The target is the phosphocarrier protein HPr from Bacillota.

Target sequence: MVSQKVRVKNPSGLHLRPAGVLCSTALQFKCRVRFTFREATVNAKSVLSVLGACVKEGDEITFECEGEDEDQALATMVKAVEEGLGEEQKN

Starting nanobody (VHH), numbered sequentially along the chain: QLQLVESGGGLVQAGGSLRLSCTASGSTHNMGWFRQGPGKEREFVAYIKWDGTSTYYADSVKGRFTISRDNAKNTLYLQMNSLKSEDTAVYYCAAEREENILLLVWGKGTRVTVSS

Every structure described here, and every gain, loss or neutral result, was computed rather than measured.

## Mutant 1: M31Y+Y47T

M31Y+Y47T outperformed the starting nanobody in silico and became the best design so far. Binder Y47 had rested against target L48 and S49 and hydrogen-bonded to S49, whereas the smaller threonine only grazed target L48 and G52. Binder position 31 made marginal contact with target L48 as either methionine or tyrosine. Elsewhere, binder F34 gained a contact with target L16. Removing the ring at position 47 may have let the surfaces settle together differently, but this pair alone could not show which substitution mattered.

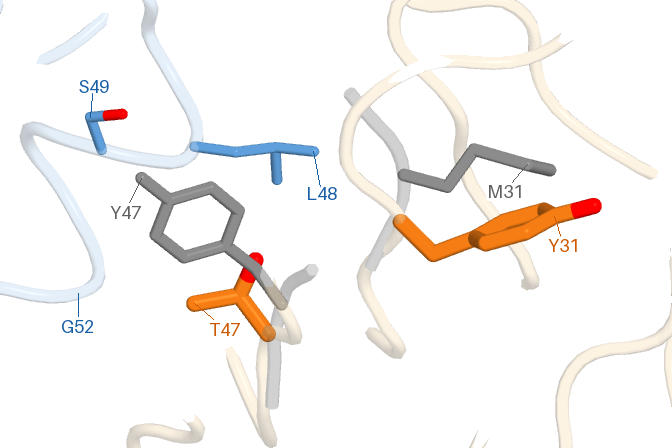
Binder Y47T and M31Y beside target L48, S49 and G52, with old side chains in gray, new ones in orange and target residues in blue. Throughout, dashed lines are the polar contacts of just the one model drawn; only those that persist from model to model count as bonds in the text.

## Mutant 2: E96D

E96D was predicted to be highly damaging and was dropped. Binder E96 had hydrogen-bonded to target S46 and to the backbone of V47 and L48, while lying against S46 and L48. With aspartate, the nanobody could not be placed reliably. Aspartate keeps the charge but is one methylene shorter, so it probably could not reach the same set of hydrogen-bond donors.

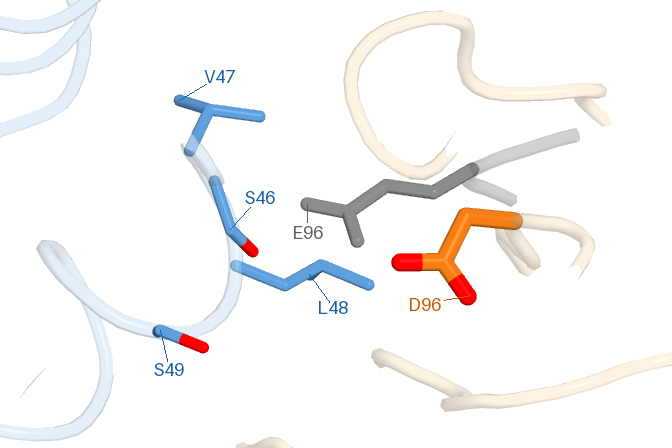
Binder E96D with target S46, V47, L48 and S49.

## Mutant 3: L102P

The predicted effect of L102P was positive, and it was carried forward. Leucine had touched target S24 and L27, while proline kept only the L27 contact, so extra contact did not explain the gain. A more compact side chain may have suited this spot against the target helix, or proline may have usefully restricted the binder loop.

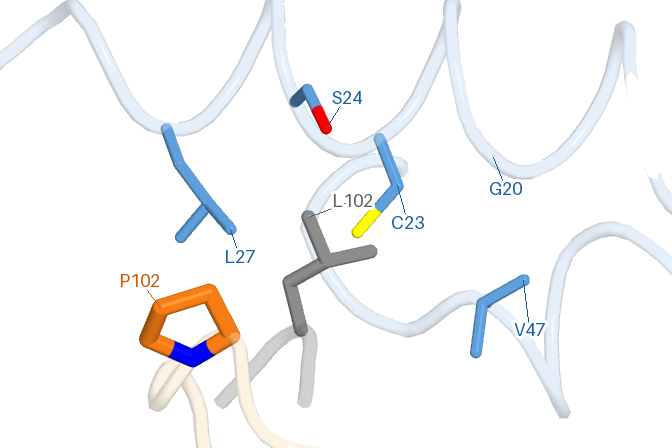
Binder L102P near target C23, S24 and L27.

## Mutant 4: Y31R+L104S

Y31R+L104S was predicted to be tolerated, but offered no advantage and was not kept. Arginine at binder position 31 skimmed target L48, much as tyrosine had. Binder L104 had made hydrophobic contact with target V47 and L48, which serine lost. However, binder L103 took up contact with those same two residues, and binder N30 gained a hydrogen bond to target S46. The neighboring leucine may therefore have compensated for the missing one.

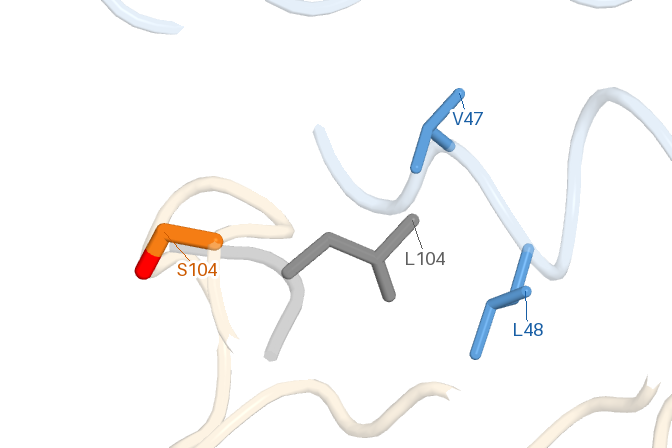
Binder L104S beside target V47 and L48.

## Mutant 5: T47Y+P102F

T47Y+P102F was expected to be a much weaker binder than the best design so far and was set aside. Binder T47 had lightly touched target L48 and G52, and binder P102 had sat against target L27. With aromatic rings at both positions, no dependable binding arrangement emerged. Crowding was a plausible cause, although it could not be assigned to either site.

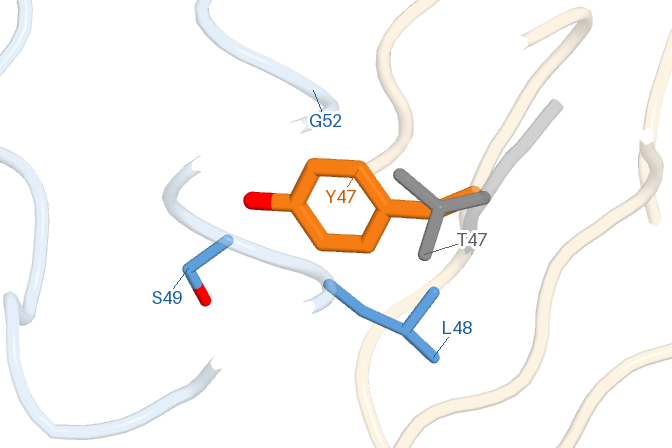
Binder T47Y with target L48, S49 and G52.

## Mutant 6: G32M

G32M underperformed badly in silico, so glycine stayed. Binder G32 had been just within reach of target L48, and the methionine mutant had no trustworthy placement. Glycine fits tight spaces and permits unusual backbone angles, so a long side chain here may have collided with the target or disturbed the nanobody's own packing.

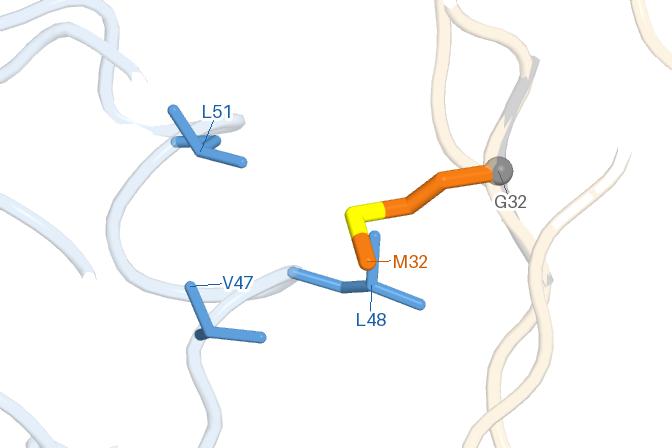
Binder G32M laid onto the earlier design's pose, with target V47, L48 and L51.

## Mutant 7: T47L+N100G

T47L+N100G was predicted to be very harmful and was discarded. Binder N100 had hydrogen-bonded to target N43 and leaned on K45, while binder T47 had brushed target L48 and G52. The mutant's geometry was too uncertain to read new contacts from it. Glycine removed a polar side chain and may have loosened the loop, but the larger leucine at position 47 could also have contributed.

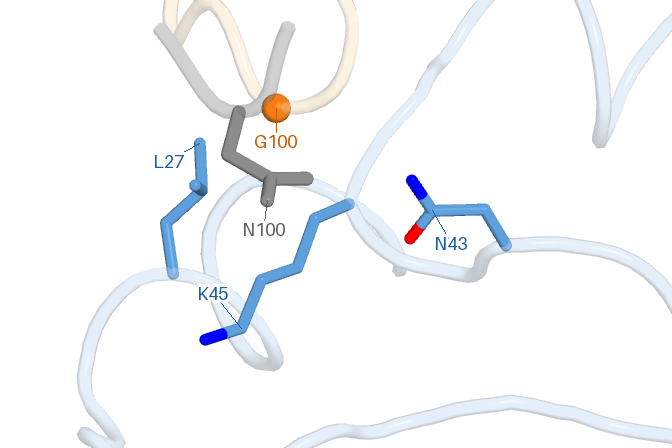
Binder N100G with target L27, N43 and K45.

## Mutant 8: T47Y

On its own, T47Y had a strongly negative predicted effect, and threonine was retained. Tyrosine replaced threonine's light touch with packing against target L48, S49 and G52, plus a hydrogen bond to S49. Meanwhile, binder F34 lost its contact with target L16. The ring may have made its local contacts at the expense of the overall fit, which illustrates why an added hydrogen bond is not sufficient grounds for choosing a residue.

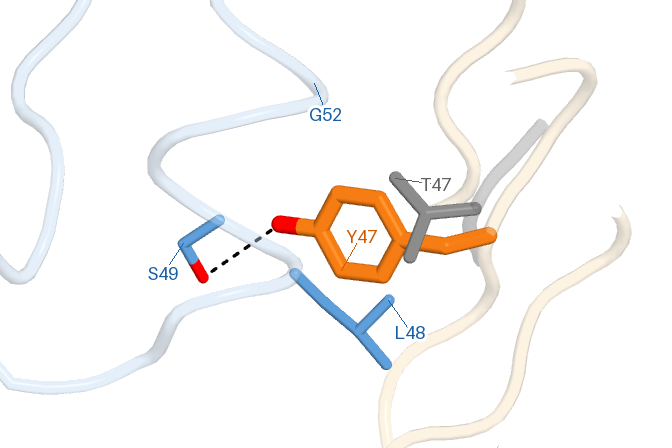
Binder T47Y next to target L48, S49 and G52.

## Mutant 9: P102Y+L104I

P102Y+L104I underperformed the best design so far by a wide margin in silico and was not adopted. Binder P102 had contacted target L27, and binder L104 had covered target V47 and L48. The mutant gave no reliable complex. Tyrosine may have been too bulky beside the helix, or isoleucine's branching near the backbone may have altered the loop, and the two effects could not be separated.

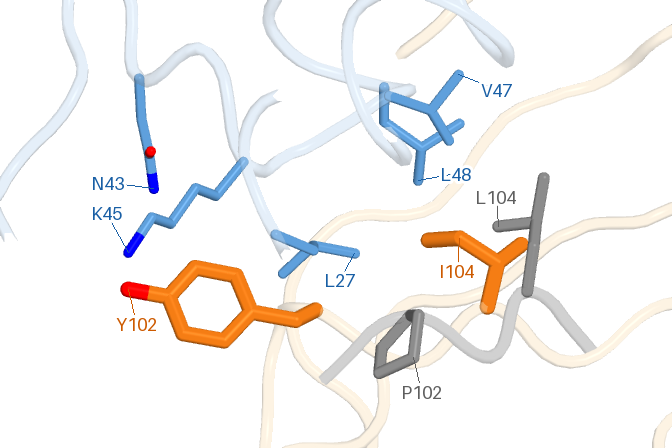
Binder P102Y and L104I with target L27, N43, K45, V47 and L48.

## Mutant 10: Y56Q+L104F

Y56Q+L104F was predicted to be severely damaging, leaving the best design so far unchanged. Glutamine at binder position 56 preserved tyrosine's contact with target G52. Phenylalanine at 104 still met target V47 but lost the contact leucine had made with L48. Binder F44 gained target C54, while binder F34 lost target L16. This suggested that the rigid ring had shifted the interface, though a cost from Y56Q could not be excluded.

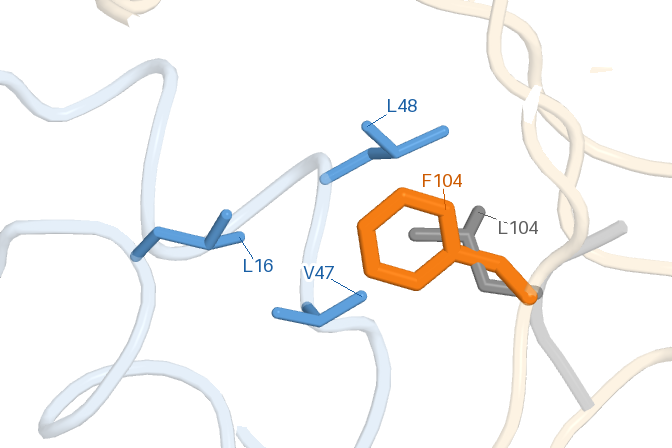
Binder L104F with target L16, V47 and L48.

## Mutant 11: T55A+L103E

T55A+L103E was predicted to be advantageous, and both substitutions joined the best design so far. Neither position made lasting contact with the target before or after the change. The contact gained lay elsewhere, a hydrogen bond from binder N30 to target S46. That bond had also appeared in the neutral mutant 4, so the contacts did not fully explain the result. Replacing a possibly exposed leucine with glutamate may have favored a useful loop conformation, but neither substitution was tested alone.

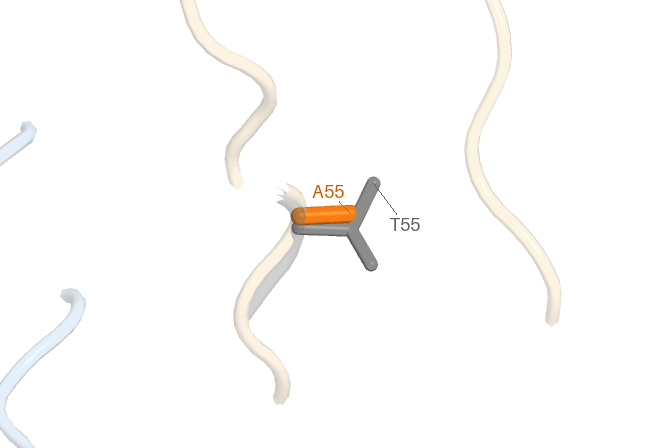
Binder T55A, with no target residue close enough to be drawn.

## Mutant 12: T47L+E96T

Much weaker binding was expected for T47L+E96T, and it was not carried forward. Leucine at binder position 47 contacted target L48, as threonine now did. Threonine at 96 also touched target L48, but lost glutamate's hydrogen bonds to target S46 and the V47 and L48 backbone. The bond from binder N30 to target S46 disappeared too.

New contacts formed between binder R42 and target L16, between binder F44 and target C54, and between the backbones of binder I101 and target K45. These apparently could not replace the lost polar network, although T47L may have shared the blame.

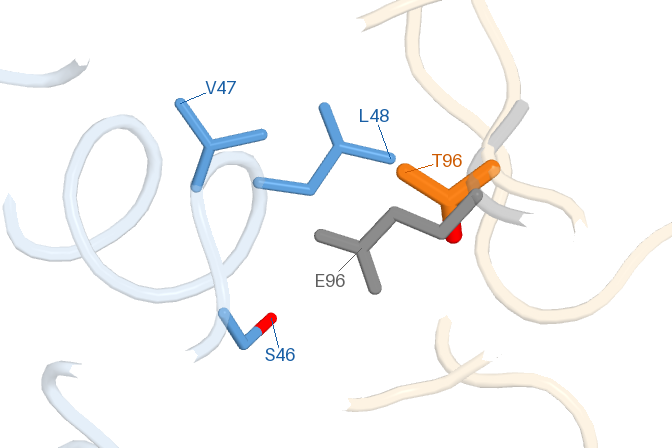
Binder E96T beside target S46, V47 and L48.

## Mutant 13: E96L

The predicted effect of E96L was sharply negative, so glutamate remained. The mutant could not be positioned on HPr with any certainty. Leucine offers hydrophobic surface, but its side chain cannot accept the hydrogen bonds that glutamate made with target S46 and the V47 and L48 backbone. It probably left those polar groups without a partner.

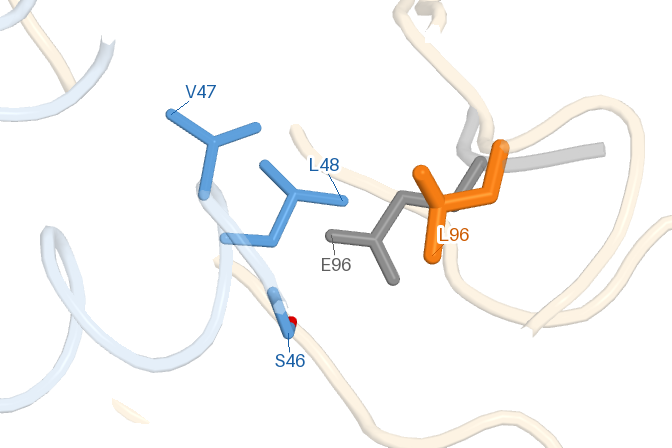
Binder E96L overlaid on the earlier design's pose, with target S46, V47 and L48.

## Mutant 14: T47Y+E96L

T47Y+E96L greatly underperformed in silico and was rejected. Binder T47 had contacted target L48, and binder E96 had bonded to the target stretch from S46 to L48. No convincing complex was obtained with both replaced. Each substitution had been predicted to be harmful alone, and there was no sign that either rescued the other.

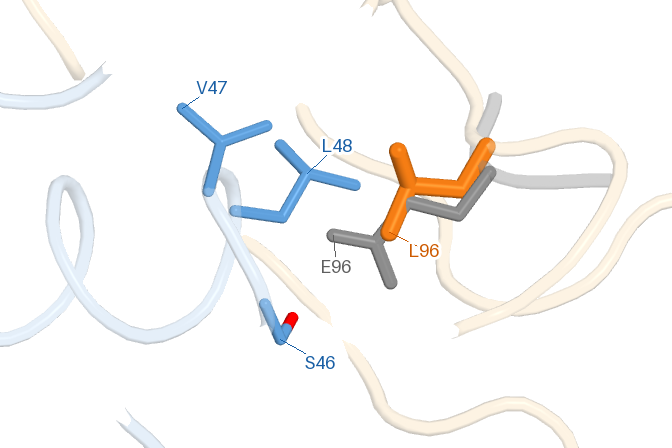
Binder E96L with target S46, V47 and L48.

## Mutant 15: Y56F

Y56F was predicted to be harmless but no improvement, and tyrosine stayed. Both rings lay against target G52, where the lack of a side chain lets a flat group approach the helix backbone. The tyrosine hydroxyl therefore seemed to contribute little.

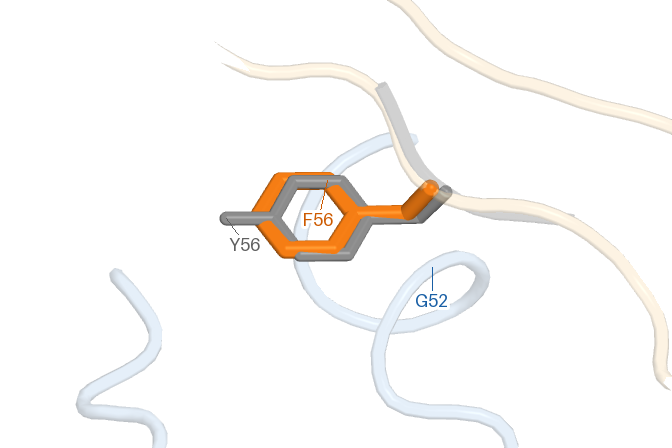
Binder Y56F beside target G52.

## Mutant 16: Y31M+T47Y

Y31M+T47Y, which restored two starting residues, was expected to bind far more weakly and was not kept. Binder position 31 remained only just in touch with target L48. Tyrosine at 47 extended threonine's contact with target L48 to S49 and G52, again hydrogen-bonding to S49. Binder F44 gained target C54, but binder Y56 lost target G52. As in mutant 8, the larger residue came with a lost contact elsewhere, consistent with a poorer overall fit.

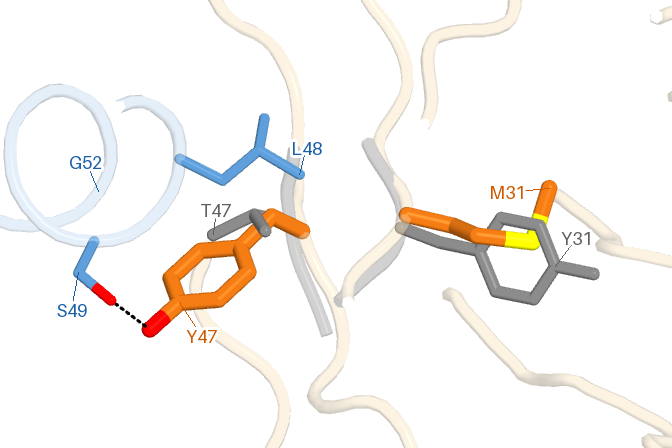
Binder T47Y and Y31M with target L48, S49 and G52.

## Mutant 17: P102A

P102A was predicted to be helpful and was retained. Proline had by now been contacting target C23 and L27, whereas alanine nestled against C23 and S24. Binder I101 also gained a backbone-to-backbone hydrogen bond with target K45, and binder F44 reached target C54. Because alanine improved on proline, which had improved on leucine, small size looked like a better explanation at this position than rigidity.

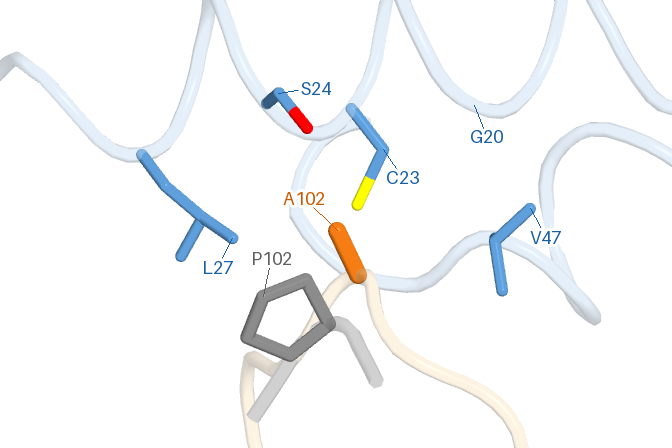
Binder P102A near target C23, S24 and L27.

## The final design and what HPr favors

The best design overall carried M31Y+Y47T+T55A+L102A+L103E. It outperformed the starting nanobody by a large margin in silico, and its interface was predicted with confidence.

Final sequence: QLQLVESGGGLVQAGGSLRLSCTASGSTHNYGWFRQGPGKEREFVATIKWDGTSAYYADSVKGRFTISRDNAKNTLYLQMNSLKSEDTAVYYCAAEREENIAELVWGKGTRVTVSS

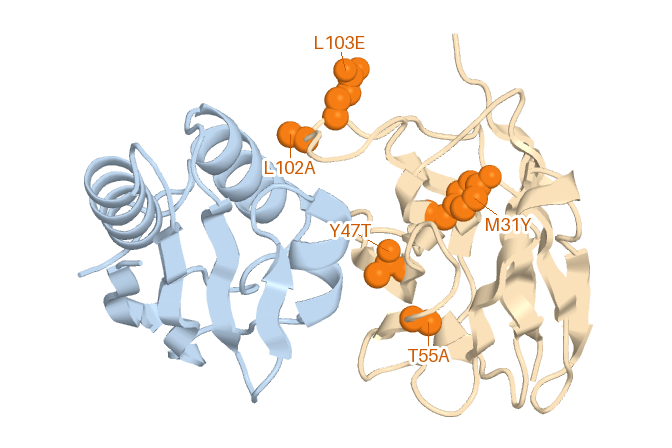
The whole final complex, with the target in pale blue, the binder in pale orange and side chains that differ from the start as orange spheres.

The predictions favored glutamate at binder position 96, hydrogen-bonded to target S46 and the backbone of V47 and L48 at the start of a helix. Both length and polarity appeared necessary, since aspartate and leucine each fared very poorly. Further hydrogen bonds linked binder N30, N100 and the I101 backbone to target S46, N43 and the K45 backbone, respectively.

Around that polar anchor, the favored interface was largely hydrophobic. Binder F34 and F44 together covered target L48, L51, G52 and C54, binder L104 met target V47 and L48, and binder W106 met target L16. Either tyrosine or phenylalanine served at binder position 56, over target G52. Losing binder L104 was tolerated in a mutant where the adjacent leucine took over its contacts.

Elsewhere, the predictions preferred small binder residues: glycine at 32, threonine at 47 and alanine at 102. They argued against replacing E96 and against adding bulk at those small positions, most clearly methionine at 32 and tyrosine at 47, even though that tyrosine offered an extra hydrogen bond.